Side-chain replacements in an antibody Fv against an anti-sigma factor antagonist

The Fv covers a largely helical surface of an anti-sigma factor antagonist from Streptosporangiales, where leucines and a methionine lie beside charged side chains and loops.

Target sequence: MPSLTFSSQHLPGVTVIAVAGTIDTTTAHLLDDYIRRTCHHGDHIVLDLSEVPYMRGSALHVLLQTHLATQRDGAALHLASLQPGPARLLRVTEVEGMLNVHQGVEQAIRAALQAARPSPVGGPVS

Starting Fv: VH: QVQLVQSGAEVKKPGASVKVSCKGSGYTFRQYLIHWVRQAPGQRLEWIGEIVAFVSDAKYNQKFKGRVTLTVDISASTAYMELSSLRSEDTAVYYCARQLIPKNIGFDIWGQGTLVTVSS VL: DVVMTQSPLSLPVTPGEPASISCRSSQSLLTRFGGIYLNWYLQKPGQSPQLLIYGLSNRASGVPDRFSGSGSGTDFTLKISRVEAEDVGVYYCMQSRYSPFTFGQGTKVEIK

Modelled complex:
Amino acid sequence: MPSLTFSSQHLPGVTVIAVAGTIDTTTAHLLDDYIRRTCHHGDHIVLDLSEVPYMRGSALHVLLQTHLATQRDGAALHLASLQPGPARLLRVTEVEGMLNVHQGVEQAIRAALQAARPSPVGGPVS
Amino acid sequence: QVQLVQSGAEVKKPGASVKVSCKGSGYTFRQYLIHWVRQAPGQRLEWIGEIVAFVSDAKYNQKFKGRVTLTVDISASTAYMELSSLRSEDTAVYYCARQLIPKNIGFDIWGQGTLVTVSS
Amino acid sequence: DVVMTQSPLSLPVTPGEPASISCRSSQSLLTRFGGIYLNWYLQKPGQSPQLLIYGLSNRASGVPDRFSGSGSGTDFTLKISRVEAEDVGVYYCMQSRYSPFTFGQGTKVEIK
């Protein structure tokens, strides 16, 4: 039985993914696969983690790898609505400072949409 | 103070291997990528690869794939680059450099360099 | 691989005068939302490289404001408004948009 489920919504320059369930060594690849299949090239990514009660070290690998890949494309990964357990994992491992963490999904989406606006110096790369 | 300190110069024969260390101090080592770059005499800088310290994920310039291995010992705040099957063309100064993971801000701190000389 | 081409390769300067170094990439370094992943390094004689400019135009910590970077998706310029004796060395542009990261040939700046 899968213990991890997803839904997504596409906004201008942003993909929002709602994640529900446990992210551990048996499910982390499902998150990774879903992100790669769902996100448009170069999108900002918002992960709504409000329904993720548990996270293990394998989740950190996916989050950091996704963060680096999105940065290389000029975008960012945003995490939102961490539950106490996952939030503690990020804090005690000191990964929290390496990622963009927001208290709420609305705040994360607002930050991502603002960052997805064309720069005054340049515009969308065709 | 923030610094990267590399191991000392090496003289090697063709076909041998070399392992260069790069120790970080004065900062949170796990928050940075470690990059490796070399400079042969009179040549431009050449990127070898990168490693994400926290998860030990490495990516390589394909020119070196199969001969280079990047590793990290987090508890020692030390990165390593091992280059095998050495040739005379591998004579160069090898640098490590850090890049802040939360931002793409270039390589802000470099090691002092390690001269590797490959001669018969 | 993205080829980075610098000009000039040798730049003799007089202290107090401006200097300008060009760098061109074989592919656009412009990202979707306007960022440009071009960096400038200075390697002073006998030293390791030091970061001057990142992301096209942002000065690294401790870099004097006489250094400025500008450009477009493929054409980049480093300017030194008033060259000082301590500015001698080899200047490199580097792109960090595409793997592998690649450097220009270097521009050797020296006092006349």
């Amino acid at each position: 039985m899968p213990s991890l489920t997803f839904s997504s919504q596409h906004l201008p320059g942003v993909t929002v993914i709602a994640v529900a369930g446990t992210i551990d060594t048996t499910t982390a690849h499902l998150l990774d696969d879903y992100i790669r299949r769902t996100c448009h090239h170069g999108d900002h990514i918002v992960l709504d983690l409000s329904e993720v009660p548990y996270m293990r070290g394998s989740a950190l690998h996916v989050l950091l790898q996704t963060h680096l890949a999105t940065q290389r494309d000029g975008a960012a990964l945003h995490l939102a609505s961490l539950q106490p357990g996952p939030a503690r994992l990020l804090r005690v491992t000191e990964v929290e400072g390496m990622l963009n963490v927001h208290q709420g999904v609305e705040q994360a989406i607002r930050a991502a949409l603002q960052a997805a606006r064309p720069s005054p110096v340049g515009g969308p790369v065709s | 103070q923030v610094q990267l300190v590399q191991s000392g110069a090496e003289v090697k024969k063709p076909g041998a291997s070399v392992k260069v260390s790069c120790k970080g101090s004065g900062y949170t080592f796990r928050q940075y990528l470690i990059h490796w770059v070399r400079q042969a005499p009179g040549q431009r800088l050449e990127w070898i690869g990168e490693i994400v310290a926290f998860v030990s994920d490495a990516k390589y310039n394909q020119k070196f794939k199969g001969r280079v291995t990047l590793t990290v010992d987090i508890s020692a705040s030390t990165a390593y680059m091992e280059l095998s099957s050495l040739r005379s063309e591998d004579t160069a100064v090898y640098y490590c450099a850090r890049q802040l993971i939360p931002k793409n801000i270039g390589f802000d701190i470099w090691g002092q360099g390690t001269l590797v000389t490959v001669s018969s | 691989d993205v080829v980075m081409t610098q000009s000039p390769l040798s730049l003799p300067v007089t202290p107090g005068e401006p200097a300008s170094i060009s760098c061109r990439s074989s592919q656009s370094l412009l990202t979707r939302f306007g960022g440009i992943y071009l960096n400038w390094y200075l390697q002073k004689p006998g030293q390791s490289p030091q970061l001057l400019i990142y992301g096209l135009s942002n000065r690294a910590s401790g870099v004097p404001d006489r250094f400025s970077g500008s450009g477009s998706g493929t054409d980049f310029t480093l300017k030194i408004s008033r060259v000082e004796a301590e500015d001698v060395g080899v200047y490199y542009c580097m792109q960090s948009r595409y793997s592998p990261f690649t450097f220009g040939q270097g521009t050797k700046v020296e006092i006349k």

All structures here are predicted, and every outcome comes from scoring their interfaces, with nothing measured. Numbering is sequential along each chain. Binder residues carry VH or VL, and unprefixed residues belong to the target. Each mutant is built on and compared with the reference, the best design so far, initially the starting Fv.

1. The mutant has arginine in place of VH Lys59, a CDR-H2 residue without steady target contact. It underperforms the reference in silico by a wide margin. The Fv cannot be placed reliably on the target, and the contacts do not explain why a replacement that preserves charge costs so much.

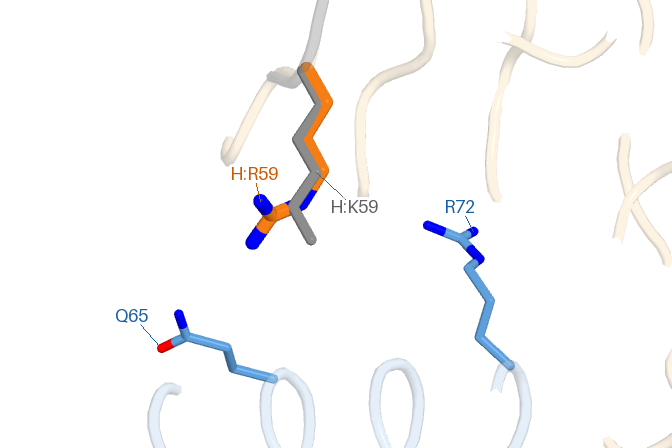
Arginine in place of VH Lys59, overlaid on the reference pose near Gln65 and Arg72, with the old side chain gray, the new one orange and target residues blue. Here and below, any dashes link polar atoms that lie close in one sampled model; the text counts only contacts that most of the models share.

2. CDR-L1 takes valine in place of VL Leu30 and tryptophan in place of VL Arg32. The leucine has no lasting contact, while the arginine forms a salt bridge with Asp43, hydrogen-bonds to the His41 backbone and rests against Gly42. The mutant is far inferior by the score. No dependable pose emerges. Losing the charge pair is a plausible cause, though the two replacements are not separated.

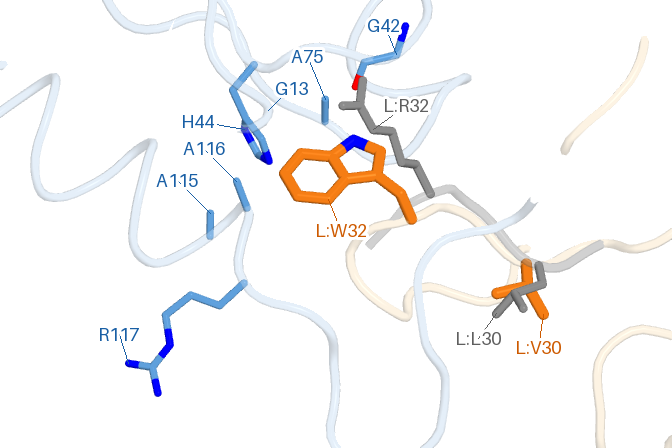
Valine in place of VL Leu30 and tryptophan in place of VL Arg32, overlaid on the reference pose near Gly42, His44 and Ala116.

3. CDR-H2 takes valine in place of VH Phe54 and leucine in place of VH Val55. The phenylalanine lies against Leu60, Leu64, Thr93 and Val95, and VH Val55 touches His61. This mutant outperforms in silico and becomes the reference. VH Val54 now meets Met98, while VH Leu55 spans His61 and Leu64. Moving hydrophobic bulk one position along may fit the helical face better, but neither replacement can be credited alone.

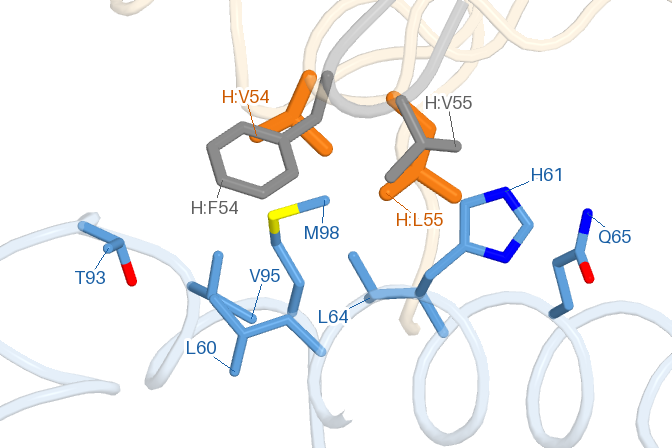
Valine in place of VH Phe54 and leucine in place of VH Val55, with Leu60, His61, Leu64 and Met98.

4. Glycine goes in place of VH Glu50, which forms a salt bridge with Arg72. By the score, the result is greatly inferior, and its placement on the target is uncertain. Glycine removes the negative charge and makes the backbone more flexible, and either effect could contribute.

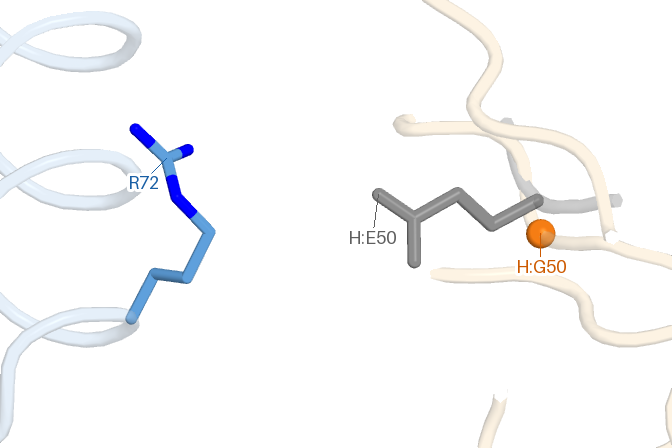
Glycine in place of VH Glu50, with Arg72.

5. The replacements are aspartate in place of VH Leu55, which touches His61 and Leu64, and histidine in place of VL Arg32, which engages His41, Gly42 and Asp43. The mutant underperforms heavily in silico and yields no trustworthy pose. A carboxylate probably suits the greasy Leu64 poorly, and a shorter, mostly neutral histidine is unlikely to sustain the salt bridge. Their shares of the loss are unknown.

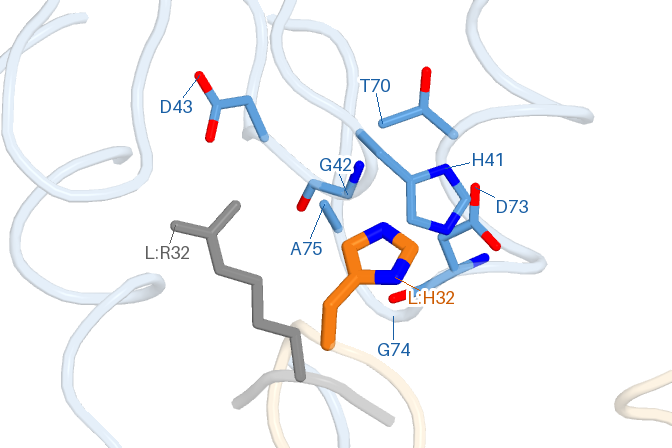
Histidine in place of VL Arg32, overlaid on the reference pose near His41, Gly42 and Asp43.

6. Proline goes in place of VL Ile36, which makes no consistent target contact. The score rates this mutant far inferior. The proline has no steady partner either, but the pose shifts and VL Arg32 loses its packing against Gly42. Proline restricts the backbone and lacks an amide hydrogen, so it may distort CDR-L1.

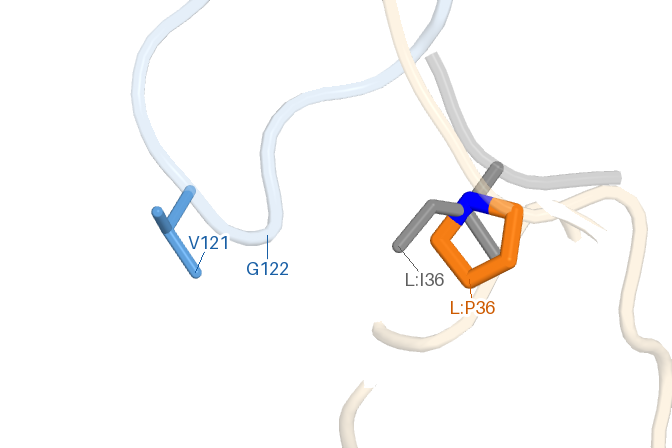
Proline in place of VL Ile36, with Val121 and Gly122.

7. The sole replacement is tyrosine in place of VL Arg32, the partner of His41, Gly42 and Asp43. In silico, the mutant underperforms severely, and no reliable complex is predicted. Tyrosine, like the tryptophan and histidine tried here, lacks arginine's dependable positive charge and flexible reach, which this acidic loop seems to need.

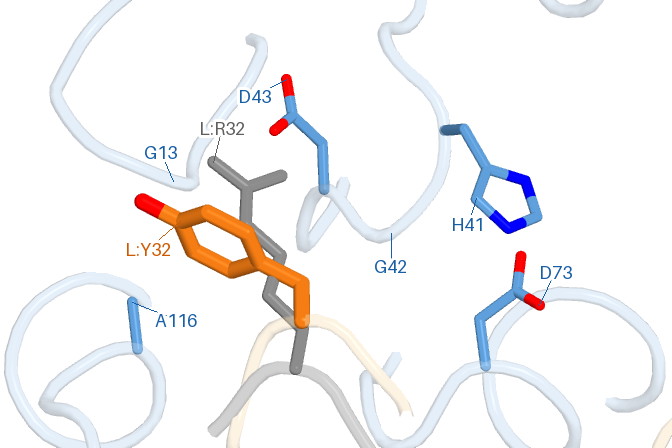
Tyrosine in place of VL Arg32, with His41, Gly42 and Asp43.

8. This mutant carries glutamine in place of VH Arg30 and arginine in place of VL Phe33. VH Arg30 forms a salt bridge with Glu94. VL Phe33 nestles against Gly13, His44 and Ala116 and shares a backbone hydrogen bond with Ser119. The pair proves far inferior by the score, leaving the pose unresolved. The lost charge pair, the lost aromatic packing or both may be responsible.

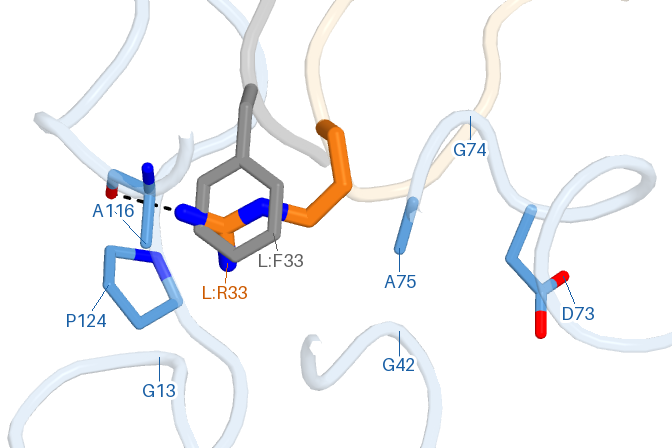
Arginine in place of VL Phe33, with Gly13, Gly42 and Ala116.

9. Leucine goes in place of VL Tyr37, which hydrogen-bonds to the Gln71 backbone and contacts Gln71, Arg72 and Gly74. The mutant is superior by the score and is carried forward. VL Leu37 touches Arg72 and Val125. Elsewhere, VH Ile101 gains a backbone hydrogen bond to His67, and VH Gln31 leaves Met98. The smaller side chain may let CDR-H3 settle more favorably against the helix.

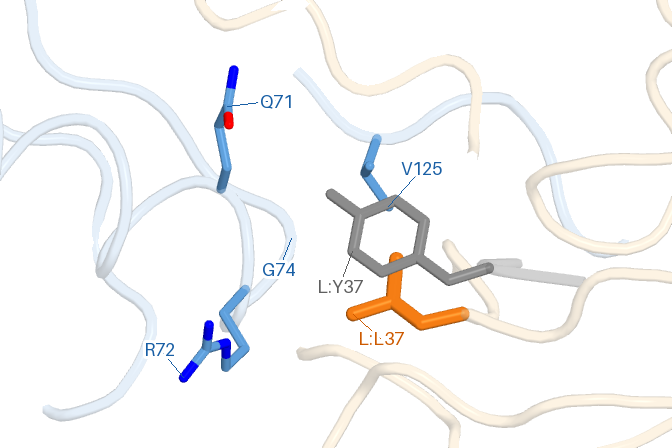
Leucine in place of VL Tyr37, with Gln71, Arg72, Gly74 and Val125.

10. The mutant combines isoleucine in place of VH Val52, which only grazes Gln65 and Leu68, with leucine in place of VL Ser99, which has no stable contact. It outperforms in silico, and both replacements join the reference. VH Ile52 lies against Leu64, Gln65 and Leu68, and VL Leu99 against Arg72. VH Asp57 gains contact with His61 and Gln65, while VL Arg97 loses its bonds to the Arg72 backbone and Asp73. Added nonpolar contact at either site or both probably outweighs that loss.

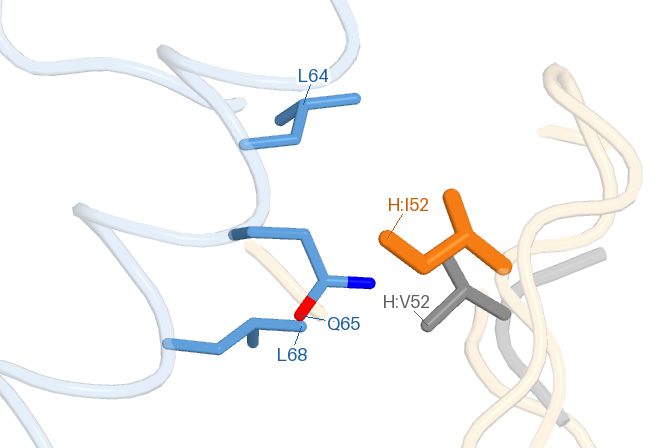
Isoleucine in place of VH Val52, with Leu64, Gln65 and Leu68.

11. CDR-H3 takes lysine in place of VH Pro102, which touches Met98 and hydrogen-bonds through its backbone to Gln71. Superior by the score, this mutant becomes the reference. The lysine keeps those contacts, adds a backbone hydrogen bond to His67, and both lies against Leu99 and bonds to its backbone. A freed amide and a longer side chain plausibly account for the gain.

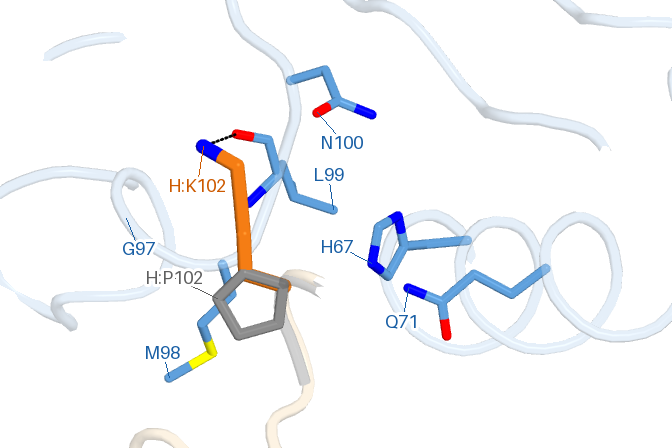
Lysine in place of VH Pro102, with His67, Gln71, Met98 and Leu99.

12. Histidine goes in place of both VL Thr31 and VL Arg97. The threonine touches Asp73 and Gly74, and in the current reference the arginine again bonds to the Arg72 backbone and pairs with Asp73. The mutant is about level by the score, so the reference stands. VL His31 keeps the Asp73 contact, and VL His97 keeps the hydrogen bond without the salt bridge. VL Phe33 gains contacts with Pro12 and His44, perhaps offsetting losses that extend to VH Ile52, VH Asp57 and VH Lys102.

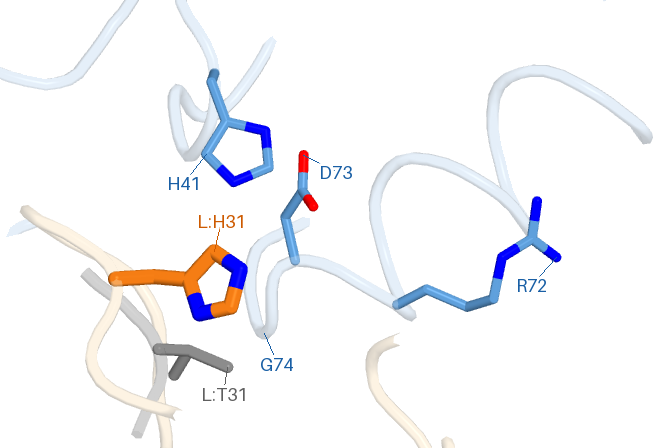
Histidine in place of VL Thr31, with Arg72, Asp73 and Gly74.

13. The replacements are proline in place of VL Gly34, which brushes Ser119 and Pro120, and tyrosine in place of VL Leu99, which rests on Arg72. The mutant falls far below the reference in silico. The proline skims Arg117 and Ser119, and the tyrosine adds a hydrogen bond to Arg72, but VH Ile52, VH Asp57 and VH Lys102 each lose an interaction. A stiffened CDR-L1 or the bulkier ring may disturb how VH sits.

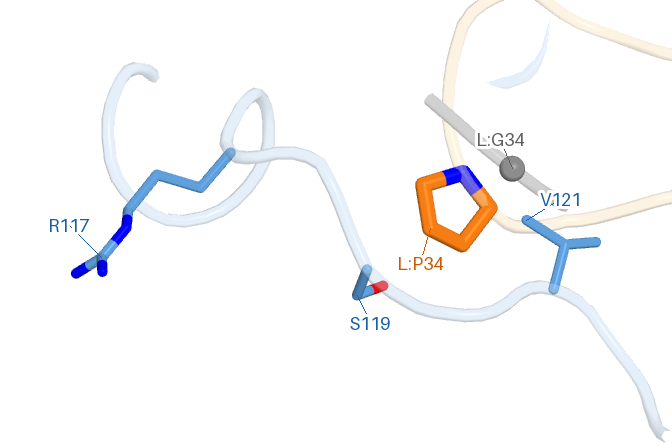
Proline in place of VL Gly34, with Arg117, Ser119 and Val121.

14. This mutant has threonine in place of VH Asp57, which hydrogen-bonds to His61 and Gln65, and leucine in place of VH Lys102, which engages His67, Gln71, Met98 and Leu99. It roughly ties in silico and is not carried forward. VH Thr57 bonds only to His61. VH Leu102 retains the lysine's contacts except the bond to the Leu99 backbone, which suggests that packing and a free amide matter more here than charge.

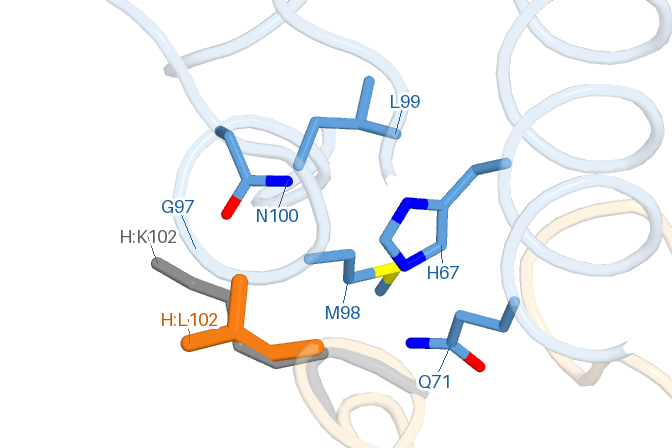
Leucine in place of VH Lys102, with His67, Gln71, Met98 and Leu99.

The best design overall is mutant 11, far superior to the start by the score and with a confidently predicted interface. Its replacements are VH Ile52, VH Val54, VH Leu55, VH Lys102, VL Leu37 and VL Leu99.

Final Fv: VH: QVQLVQSGAEVKKPGASVKVSCKGSGYTFRQYLIHWVRQAPGQRLEWIGEIIAVLSDAKYNQKFKGRVTLTVDISASTAYMELSSLRSEDTAVYYCARQLIKKNIGFDIWGQGTLVTVSS VL: DVVMTQSPLSLPVTPGEPASISCRSSQSLLTRFGGILLNWYLQKPGQSPQLLIYGLSNRASGVPDRFSGSGSGTDFTLKISRVEAEDVGVYYCMQSRYLPFTFGQGTKVEIK

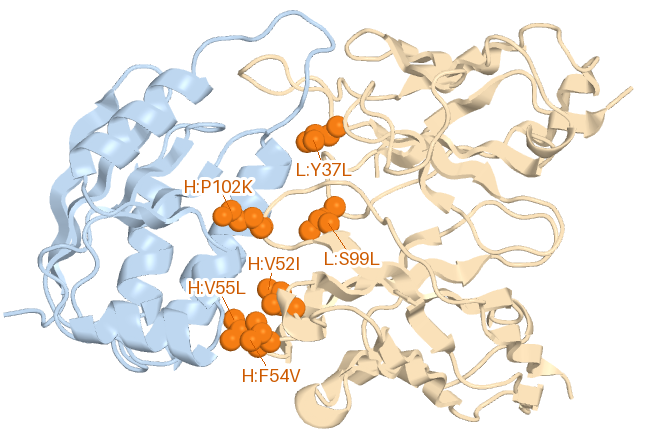
The final complex, with the target pale blue, the binder pale orange and side chains that differ from the start as orange spheres.

The predictions favor aliphatic side chains at VH 52, 54 and 55 over the patch of Leu60, Leu64, Leu68 and Met98, and leucines at VL 37 and 99 against Arg72, although several of these are assessed only in pairs. In CDR-H3 they favor backbone hydrogen bonds to His67 and Gln71, with lysine or apparently leucine at VH 102 reaching Leu99.

Among charged positions, the clearest computed preferences are arginine at VL 32, facing Asp43, and glutamate over glycine at VH 50, though its salt bridge to Arg72 is not among the final contacts. Joint evidence also supports keeping VH Arg30 by Glu94 and the aromatic VL Phe33, whereas VL 31, VL 97 and VH 57 appear more tolerant. The predictions disfavor aromatic rings at VL 32, proline at VL 36 and arginine at VH 59. Less certainly, because each comes with a second replacement, they disfavor aspartate at VH 55, proline at VL 34 and tyrosine at VL 99.